Mutations in a nanobody designed against GrpE

Target, protein GrpE from Gammaproteobacteria: MSSKEQNVHEEQVSKEKEGMESVMNESQEQVKSEDAQAEFDAQAELVQALARVDELEKQLQQSQKTEREAMIRAQAEIENIRRRTQQDVEKAHKFALEKFSNELLPVLDNLERALSAADHENEQMQPMIEGLELTLKSFLDAVRKFGIEVVEEKNVAFNPEVHQAMTLIDSPEHEANHVVDVMQKGYTLNGRLLRPAMVVVSK

Starting nanobody, numbered sequentially along the chain: DVQLQASGGGSVQAGGSLRLSCVASQNIFIFKQIGWYRQVPGSQRERVALIEKLWTFLAGSVEGRFTISRDNAKNSIYLQMNNLKPEDSAVYYCRAGRDKDYWGQGTQVTVSS

Predicted structure:
Amino acid sequence: MSSKEQNVHEEQVSKEKEGMESVMNESQEQVKSEDAQAEFDAQAELVQALARVDELEKQLQQSQKTEREAMIRAQAEIENIRRRTQQDVEKAHKFALEKFSNELLPVLDNLERALSAADHENEQMQPMIEGLELTLKSFLDAVRKFGIEVVEEKNVAFNPEVHQAMTLIDSPEHEANHVVDVMQKGYTLNGRLLRPAMVVVSK
Amino acid sequence: DVQLQASGGGSVQAGGSLRLSCVASQNIFIFKQIGWYRQVPGSQRERVALIEKLWTFLAGSVEGRFTISRDNAKNSIYLQMNNLKPEDSAVYYCRAGRDKDYWGQGTQVTVSS
């Protein structure tokens, strides 16, 4: 305002002296010069304010985008945790059932032992033998409903995932590497091995 | 075909011991059941001892006195008879069963008072 406004002020004063220009013109020109600076300063503040508003709006939009993306990631993490938690609960139930099922295997073995000990030629023992046979069948049927399967097949290829070989023998009736006999039955639970079948294998 | 050869019978005084042997012509693991039976003339053949799979069984009258065993390398089945009594006198037969029964020729055991 100083030098430029003074030059305009002085130039207008010089013209007022030549044309007998009134003090009003000088006063009006000085007032216009001060009003122009005040208007220029107000306009500059308005431009800066509008630029600041625009920057804050962009920052708000970026913050809102970041928040939405964070919420999407959080929702995905929650879903992954829920899915993993469900899987962990299912595994815990299967593990508990596995321990219980292993404790049942001696009962099955003892029922089979009792049938092996029985004199099947003694007619007086037949009702008891039949009762044991029905009991064993009923027990196997019951545990099968819970996913327990017996490994008892003969004349099948030896499978180390479910069989444990006790010995190898020559058997002309069997192809090599086949189960000749099952010495102790194996069991699985939902495809998991509880106990391998103890088998005799052909050479 | 399967052949069973029984041996080890004889005469012994009460309180004595005998060991019966039965040699199979094939591996004894192919049989579902292997064991010893005895018969007194005029009576039915009775089971004395049995091996089935991993289990052994003895008749109540011989429990604590007799022992059944097998030797897989020799394809042999043994009956160790201790503290023999006159009631144990009989013909002893080894038996091996799978789809059908195979019997040894028998061996006489005689226990005198």
């Amino acid at each position: 305002m100083s030098s430029k406004e003074q030059n305009v002020h002085e130039e207008q004063v010089s013209k007022e002296k030549e044309g007998m220009e009134s003090v009003m013109n000088e006063s009006q020109e000085q007032v216009k010069s001060e009003d122009a600076q005040a208007e220029f300063d107000a306009q500059a503040e308005l431009v800066q304010a509008l630029a600041r508003v625009d920057e804050l709006e962009k920052q708000l939009q970026q913050s809102q985008k970041t928040e939405r993306e964070a919420m999407i990631r959080a929702q995905a993490e929650i879903e992954n945790i829920r899915r993993r938690t469900q899987q962990d609960v299912e595994k815990a139930h299967k593990f508990a059932l596995e321990k219980f099922s292993n404790e049942l295997l001696p009962v099955l073995d003892n029922l089979e032992r009792a049938l092996s000990a029985a004199d099947h030629e003694n007619e007086q023992m037949q009702p008891m033998i039949e009762g044991l046979e029905l009991t064993l069948k009923s027990f196997l049927d019951a545990v099968r409903k819970f996913g327990i399967e017996v490994v008892e097949e003969k004349n099948v290829a030896f499978n180390p995932e479910v069989h444990q070989a006790m010995t190898l023998i020559d058997s002309p009736e069997h192809e090599a590497n086949h189960v000749v006999d099952v010495m102790q039955k194996g069991y699985t639970l939902n495809g998991r091995l509880l106990r391998p079948a103890m088998v005799v294998v052909s050479k | 075909d399967v052949q069973l050869q029984a041996s080890g019978g004889g005469s012994v005084q009460a309180g004595g011991s005998l060991r019966l042997s039965c040699v199979a012509s094939q591996n004894i693991f192919i049989f579902k059941q292997i064991g010893w039976y005895r018969q007194v003339p005029g009576s039915q053949r009775e089971r004395v001892a049995l091996i089935e799979k991993l289990w052994t069984f003895l008749a109540g009258s011989v429990e604590g006195r007799f022992t059944i065993s097998r030797d897989n390398a020799k394809n042999s089945i043994y009956l160790q008879m201790n503290n023999l009594k006159p009631e144990d006198s009989a013909v002893y037969y080894c038996r091996a069963g799978r789809d059908k029964d195979y019997w040894g020729q028998g061996t006489q055991v005689t226990v005198s008072s």

All structures and outcomes below come from computational prediction, and none has been measured.

(1) The first candidate carries N27Q and F29E in CDR1 and F57R in CDR2, and scores far below the starting design, which remains the parent. No reliable binding mode is predicted. In the parent, N27 rests on target I169, F29 on the target's strand residues T167, M183 and V200, and F57 on its helix residues R113, S116 and A117. A glutamate on a largely nonpolar patch and an arginine facing R113 are both plausible liabilities, but their effects cannot be separated.

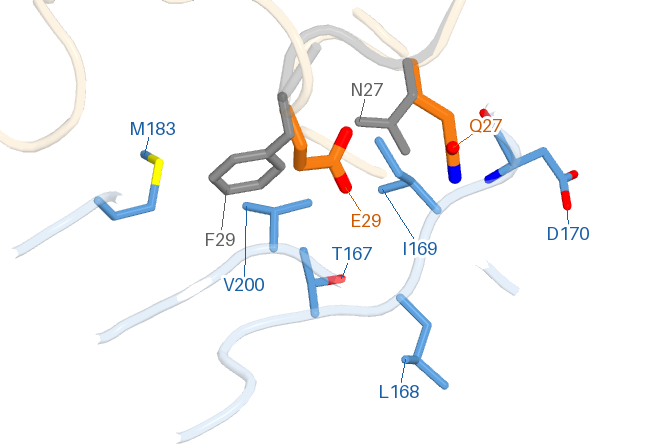
F29E and N27Q laid onto the parent's pose near target T167, I169, M183 and V200, with old side chains in gray, new ones in orange and target residues in blue. Throughout, dashed lines are the polar contacts of just the one model drawn; the description keeps to bonds found in a majority of the models.

(2) With I30L alone, in CDR1, the candidate is superior by the score. The isoleucine only grazes target I169, whereas the leucine packs against it. The two side chains are the same size, so moving the branch one carbon away from the backbone probably gives a closer hydrophobic fit. This candidate becomes the parent.

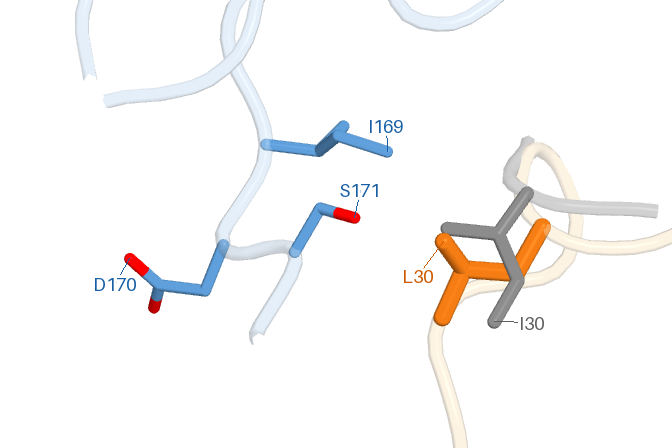
I30L beside target I169, D170 and S171.

(3) F57P scores far below the parent, and the complex is no longer placed with confidence. Proline removes the ring that lies across target R113, S116 and A117. It also restricts the backbone and lacks an amide hydrogen, so it may distort this part of CDR2.

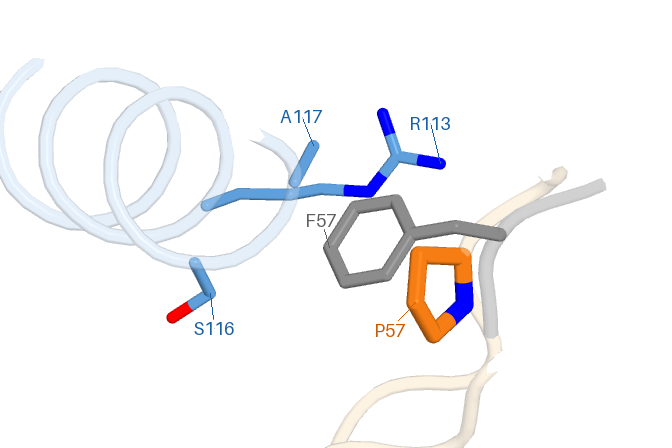
F57P laid onto the parent's pose, with target R113, S116 and A117.

(4) The combination of N27Y, L30F and F57W is markedly inferior by the score and yields no dependable pose. Binder N27 and L30 both lean on target I169, and two aromatic rings may crowd that spot. The tryptophan also adds bulk against the target helix. Any of the three could be responsible.

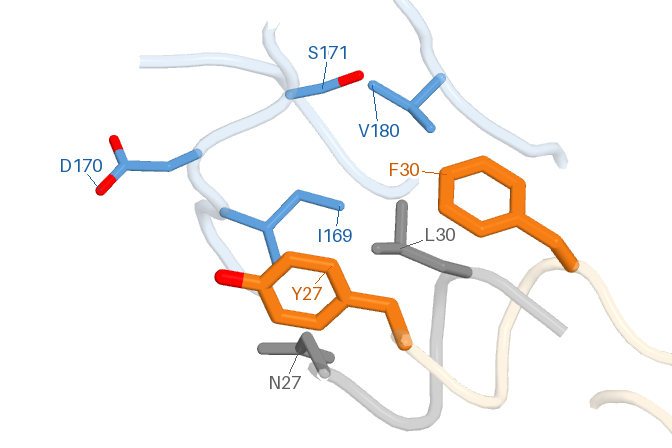
L30F and N27Y near target I169, D170, S171 and V180.

(5) N27F, together with L54Y and T56D in CDR2, scores well below the parent, and the docking is uncertain. Binder L54 packs on target M166 and M183, where tyrosine would have to fit a ring and a hydroxyl, and position 27 again presents a ring to I169. Binder T56 only brushes target R113. An aspartate might pair with that arginine in principle, but this candidate offers no evidence that it does.

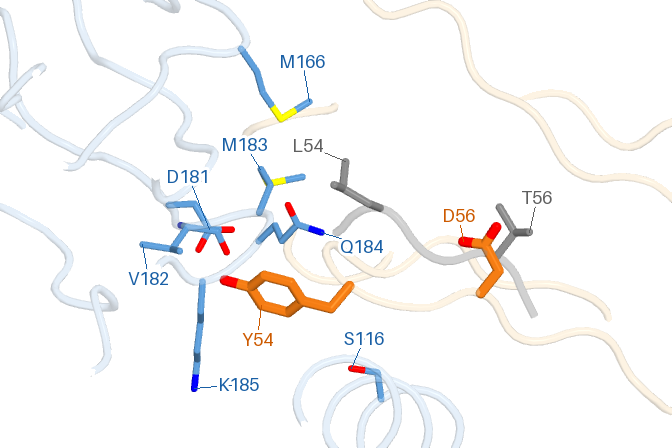
L54Y and T56D laid onto the parent's pose, with target S116, M166, M183 and Q184.

(6) A candidate bearing L30W, L54F and, also in CDR2, W55E is greatly inferior by the score. The prediction does not settle on a complex. The parent's W55 spreads over target E112, R113 and S116; glutamate gives up that broad surface and could be repelled by E112. Both leucines become aromatic at the same time, so the loss cannot be assigned to position 55.

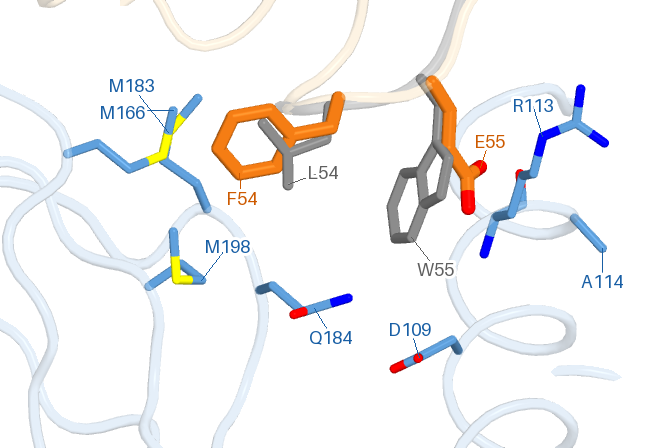
L54F and W55E laid onto the parent's pose, with target D109, R113, M166 and M183.

(7) Combining F29W, L30I and F57L puts the candidate far below the parent, without a credible pose. In this parent F29 touches target I169 as well as T167, M183 and V200, a site that may suit its ring better than a larger one. L30I undoes the earlier gain at I169, and leucine offers the target helix less surface than F57. The starting design docks with I30, so the reversion alone is unlikely to explain the result.

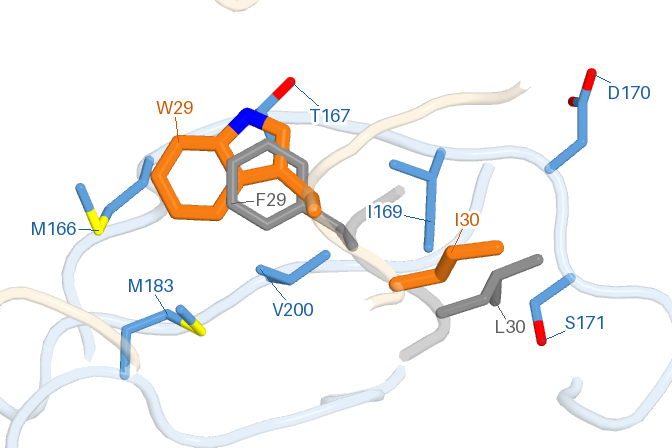
F29W and L30I near target T167, I169, M183 and V200.

(8) F29W with the CDR2 mutations E52W and F57V also scores far below the parent. Here a pose is available to inspect. Binder W29 keeps target T167, M183 and V200 but loses I169. W52 packs on target E112 and S116 without the glutamate's hydrogen bond to S116, and V57 reaches only A117 of the three helix residues that F57 covers. Binder K53 gains a hydrogen bond to the backbone of target V182, which apparently does not offset the losses.

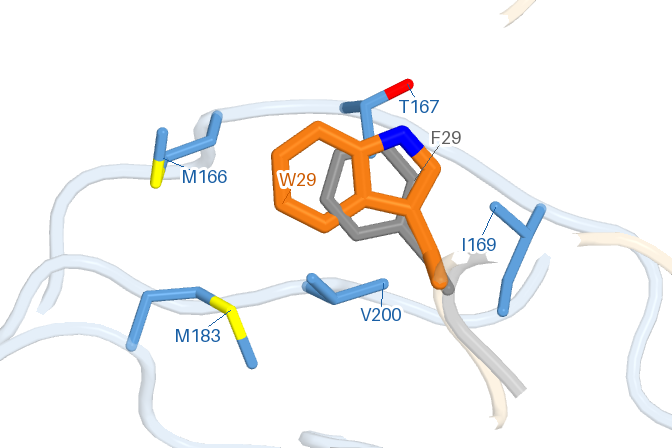
F29W with target M166, T167, I169, M183 and V200.

(9) N27V, L30F and L54F together are inferior by a wide margin in the score, and the binding mode is unresolved. Valine puts a branched, nonpolar group against target I169, while phenylalanines replace the leucines on I169 and on M166 and M183. Each candidate so far with a ring at binder position 30 or 54 has fared similarly. This suggests limited room, although none tests a ring on its own.

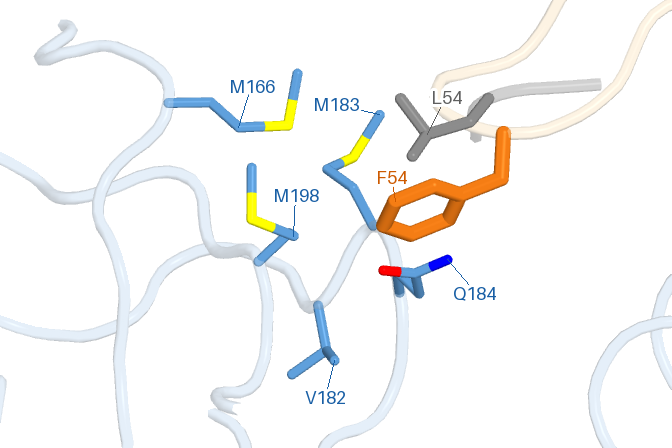
L54F laid onto the parent's pose, with target M166, M183 and Q184.

(10) The single CDR2 mutation K53M scores far below the parent and leaves no trustworthy pose. In this parent, K53 simply packs on target M183, which methionine might be expected to do equally well, so that contact does not explain the drop. In the starting design, however, the lysine also forms a salt bridge with target D181 and a hydrogen bond to the V182 backbone. Its charged tip is therefore probably what methionine fails to replace.

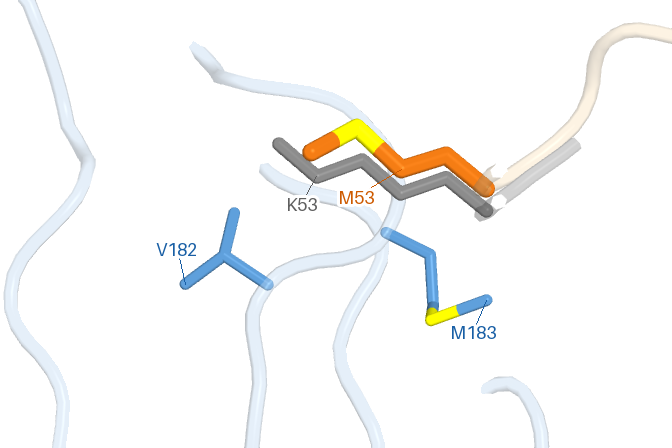
K53M beside target V182 and M183.

(11) On its own, F57T is inferior by the score. Threonine retains the contact with target A117 but loses those with R113 and S116. Nearby, binder W55 gains packing on target D109, and T56 gains a backbone hydrogen bond to R113. The net loss suggests that position 57 benefits from a side chain long enough to engage R113.

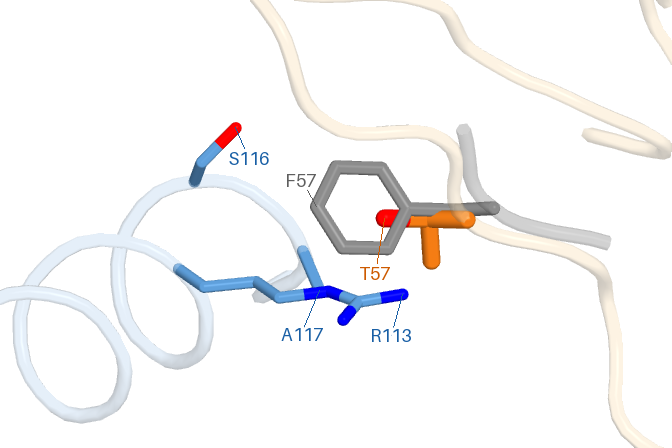
F57T facing target R113, S116 and A117.

(12) E52A alone scores far below the parent, and no convincing complex emerges. The glutamate both packs on target S116 and hydrogen-bonds to it, and a methyl group cannot make that bond. With the rest of this parent unchanged, the polar contact or the negative charge may help hold CDR2 against the helix.

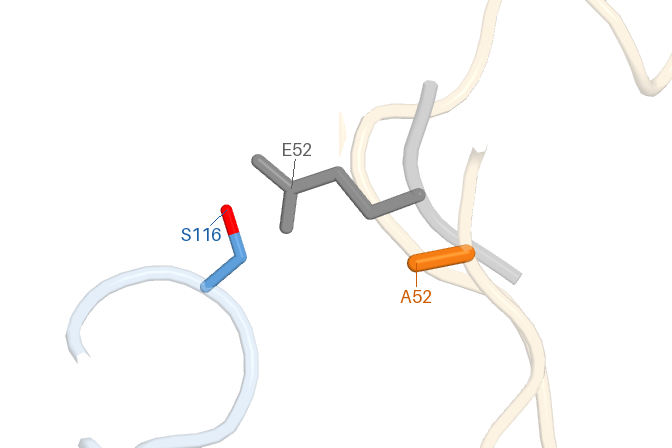
E52A beside target S116.

(13) The set F29M, L30E and E52M is much inferior by the score, with no well-defined pose. It exchanges the ring on the target's strand patch for a flexible chain, places a charge against hydrophobic I169, and removes the carboxylate that bonds to S116. All three could contribute.

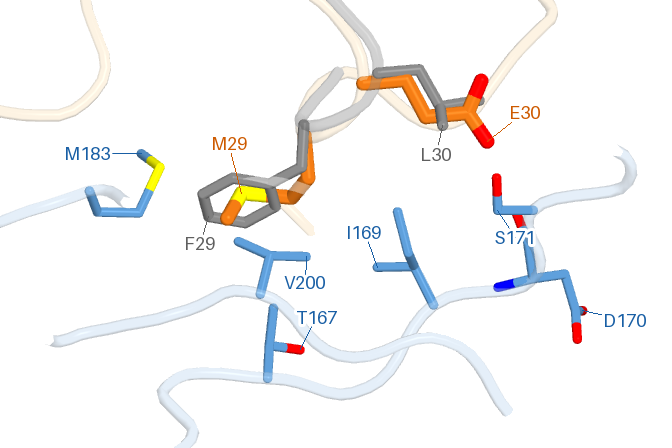
F29M and L30E laid onto the parent's pose, with target T167, I169, M183 and V200.

(14) F29M, F57V and the CDR2 mutation L50R give a candidate that scores below the parent. Binder M29 holds target T167 and M183 but lets go of I169 and V200, and V57 again touches only A117. Whereas L50 just skims target S116, R50 packs on A117 and hydrogen-bonds to the backbone of both residues. Binder K53 also gains its bond to the V182 backbone, and L54 reaches target Q184. However, binder R47 loses its hydrogen bond to the A117 backbone and E52 its bond to S116, so the new arginine seems to trade one set of polar contacts for another.

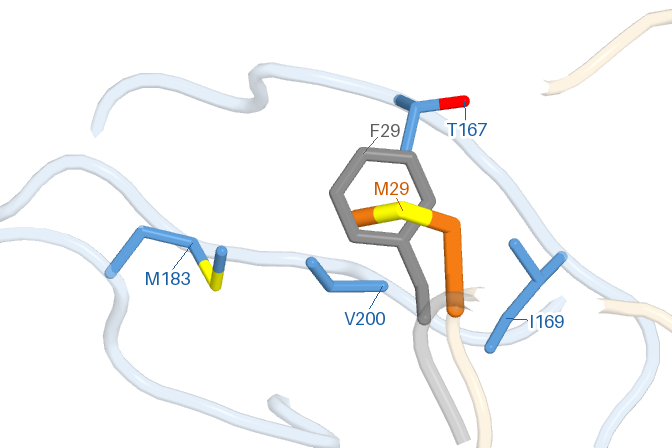
F29M with target T167, I169, M183 and V200.

(15) With E52A, L54I and F57E, the candidate scores above the parent and replaces it. Binder E57 still packs on target R113 and A117, and adds a salt bridge to R113. I54 keeps target M166 and M183 and extends to Q184. A52 packs on S116 without the hydrogen bond, while binder Q33 now bonds to the backbone of target S116 and A118, and L50 packs on A117. Because E52A alone is strongly unfavorable, its effect evidently depends on its companions. The new salt bridge may substitute for the lost polar anchor, and the smaller residue may let Q33 approach, but no single mutation can be credited.

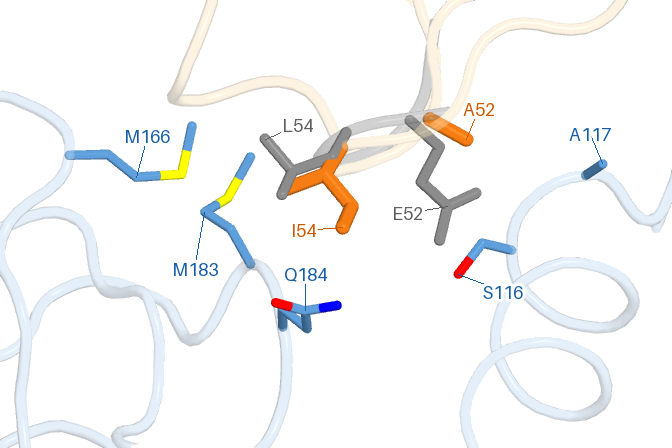
L54I and E52A with target S116, A117, M166, M183 and Q184.

(16) Adding I28V in CDR1 and G97K and D101T in CDR3 makes the candidate superior by the score, and all three are carried forward. The parent's D101 lies close to target E121, an unfavorable pairing of negative charges, whereas T101 hydrogen-bonds to it. Binder G97 has no lasting target contact, and K97 only lightly touches H120 and E121, though its positive charge may suit the latter. Neither residue at position 28 contacts the target consistently. Relief of the repulsion is a plausible explanation, but it is not tested separately.

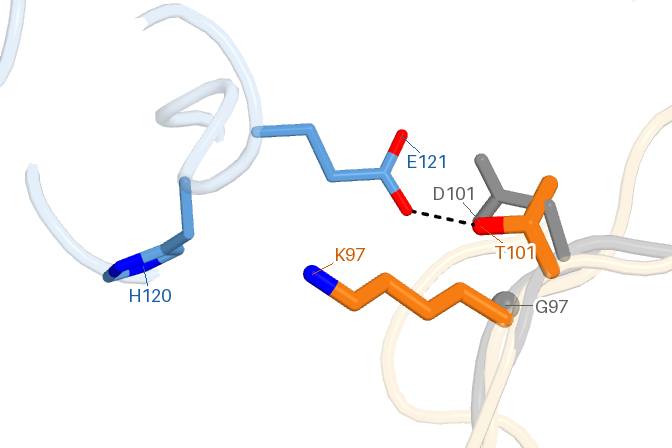
D101T and G97K near target H120 and E121.

Candidate 16 is the best design overall. It scores far above the start, has a confidently predicted interface, and carries I28V, I30L, E52A, L54I, F57E, G97K and D101T.

Final sequence: DVQLQASGGGSVQAGGSLRLSCVASQNVFLFKQIGWYRQVPGSQRERVALIAKIWTELAGSVEGRFTISRDNAKNSIYLQMNNLKPEDSAVYYCRAKRDKTYWGQGTQVTVSS

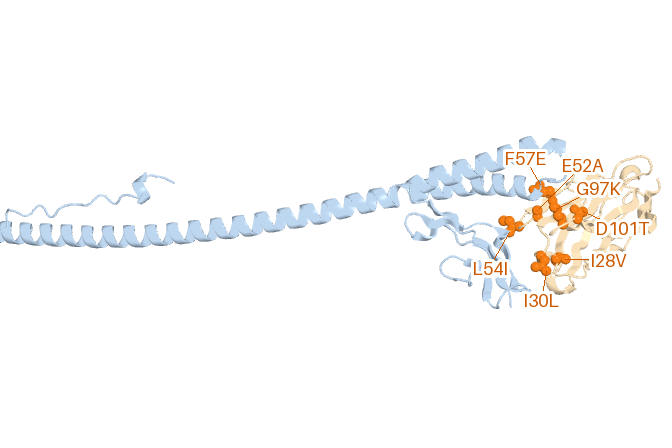
The whole final complex, with the target in pale blue, the binder in pale orange and the side chains that differ from the start as orange spheres.

On the target's strands and the adjoining M166, the predictions favor hydrophobic side chains of closely matched size: binder F29 on T167, M183 and V200, L30 alongside the small N27 on I169, and I54 on M166, M183 and Q184. Lysine is preferred to methionine at binder position 53, where it can pair with target D181 and bond to the V182 backbone, despite lying near target K154.

On the target helix, they favor the broad ring of binder W55 across D109, E112, R113 and S116, and a residue at position 57 that engages R113, glutamate in the best design. Binder Q33 and framework R47 supply hydrogen bonds to the target backbone from S116 to A118. At the edges, the best design pairs binder R98 with target E173, bonds framework N72 to T167, and offers E121 a neutral hydroxyl at position 101 in place of an acid.

The predictions disfavor proline or threonine at binder position 57, and alanine at 52 without the accompanying changes at 54 and 57. On the weaker evidence of combined mutations, they also disfavor aromatic rings at 27, 30 and 54, replacement of F29 or W55, and acidic side chains on the target's hydrophobic patch.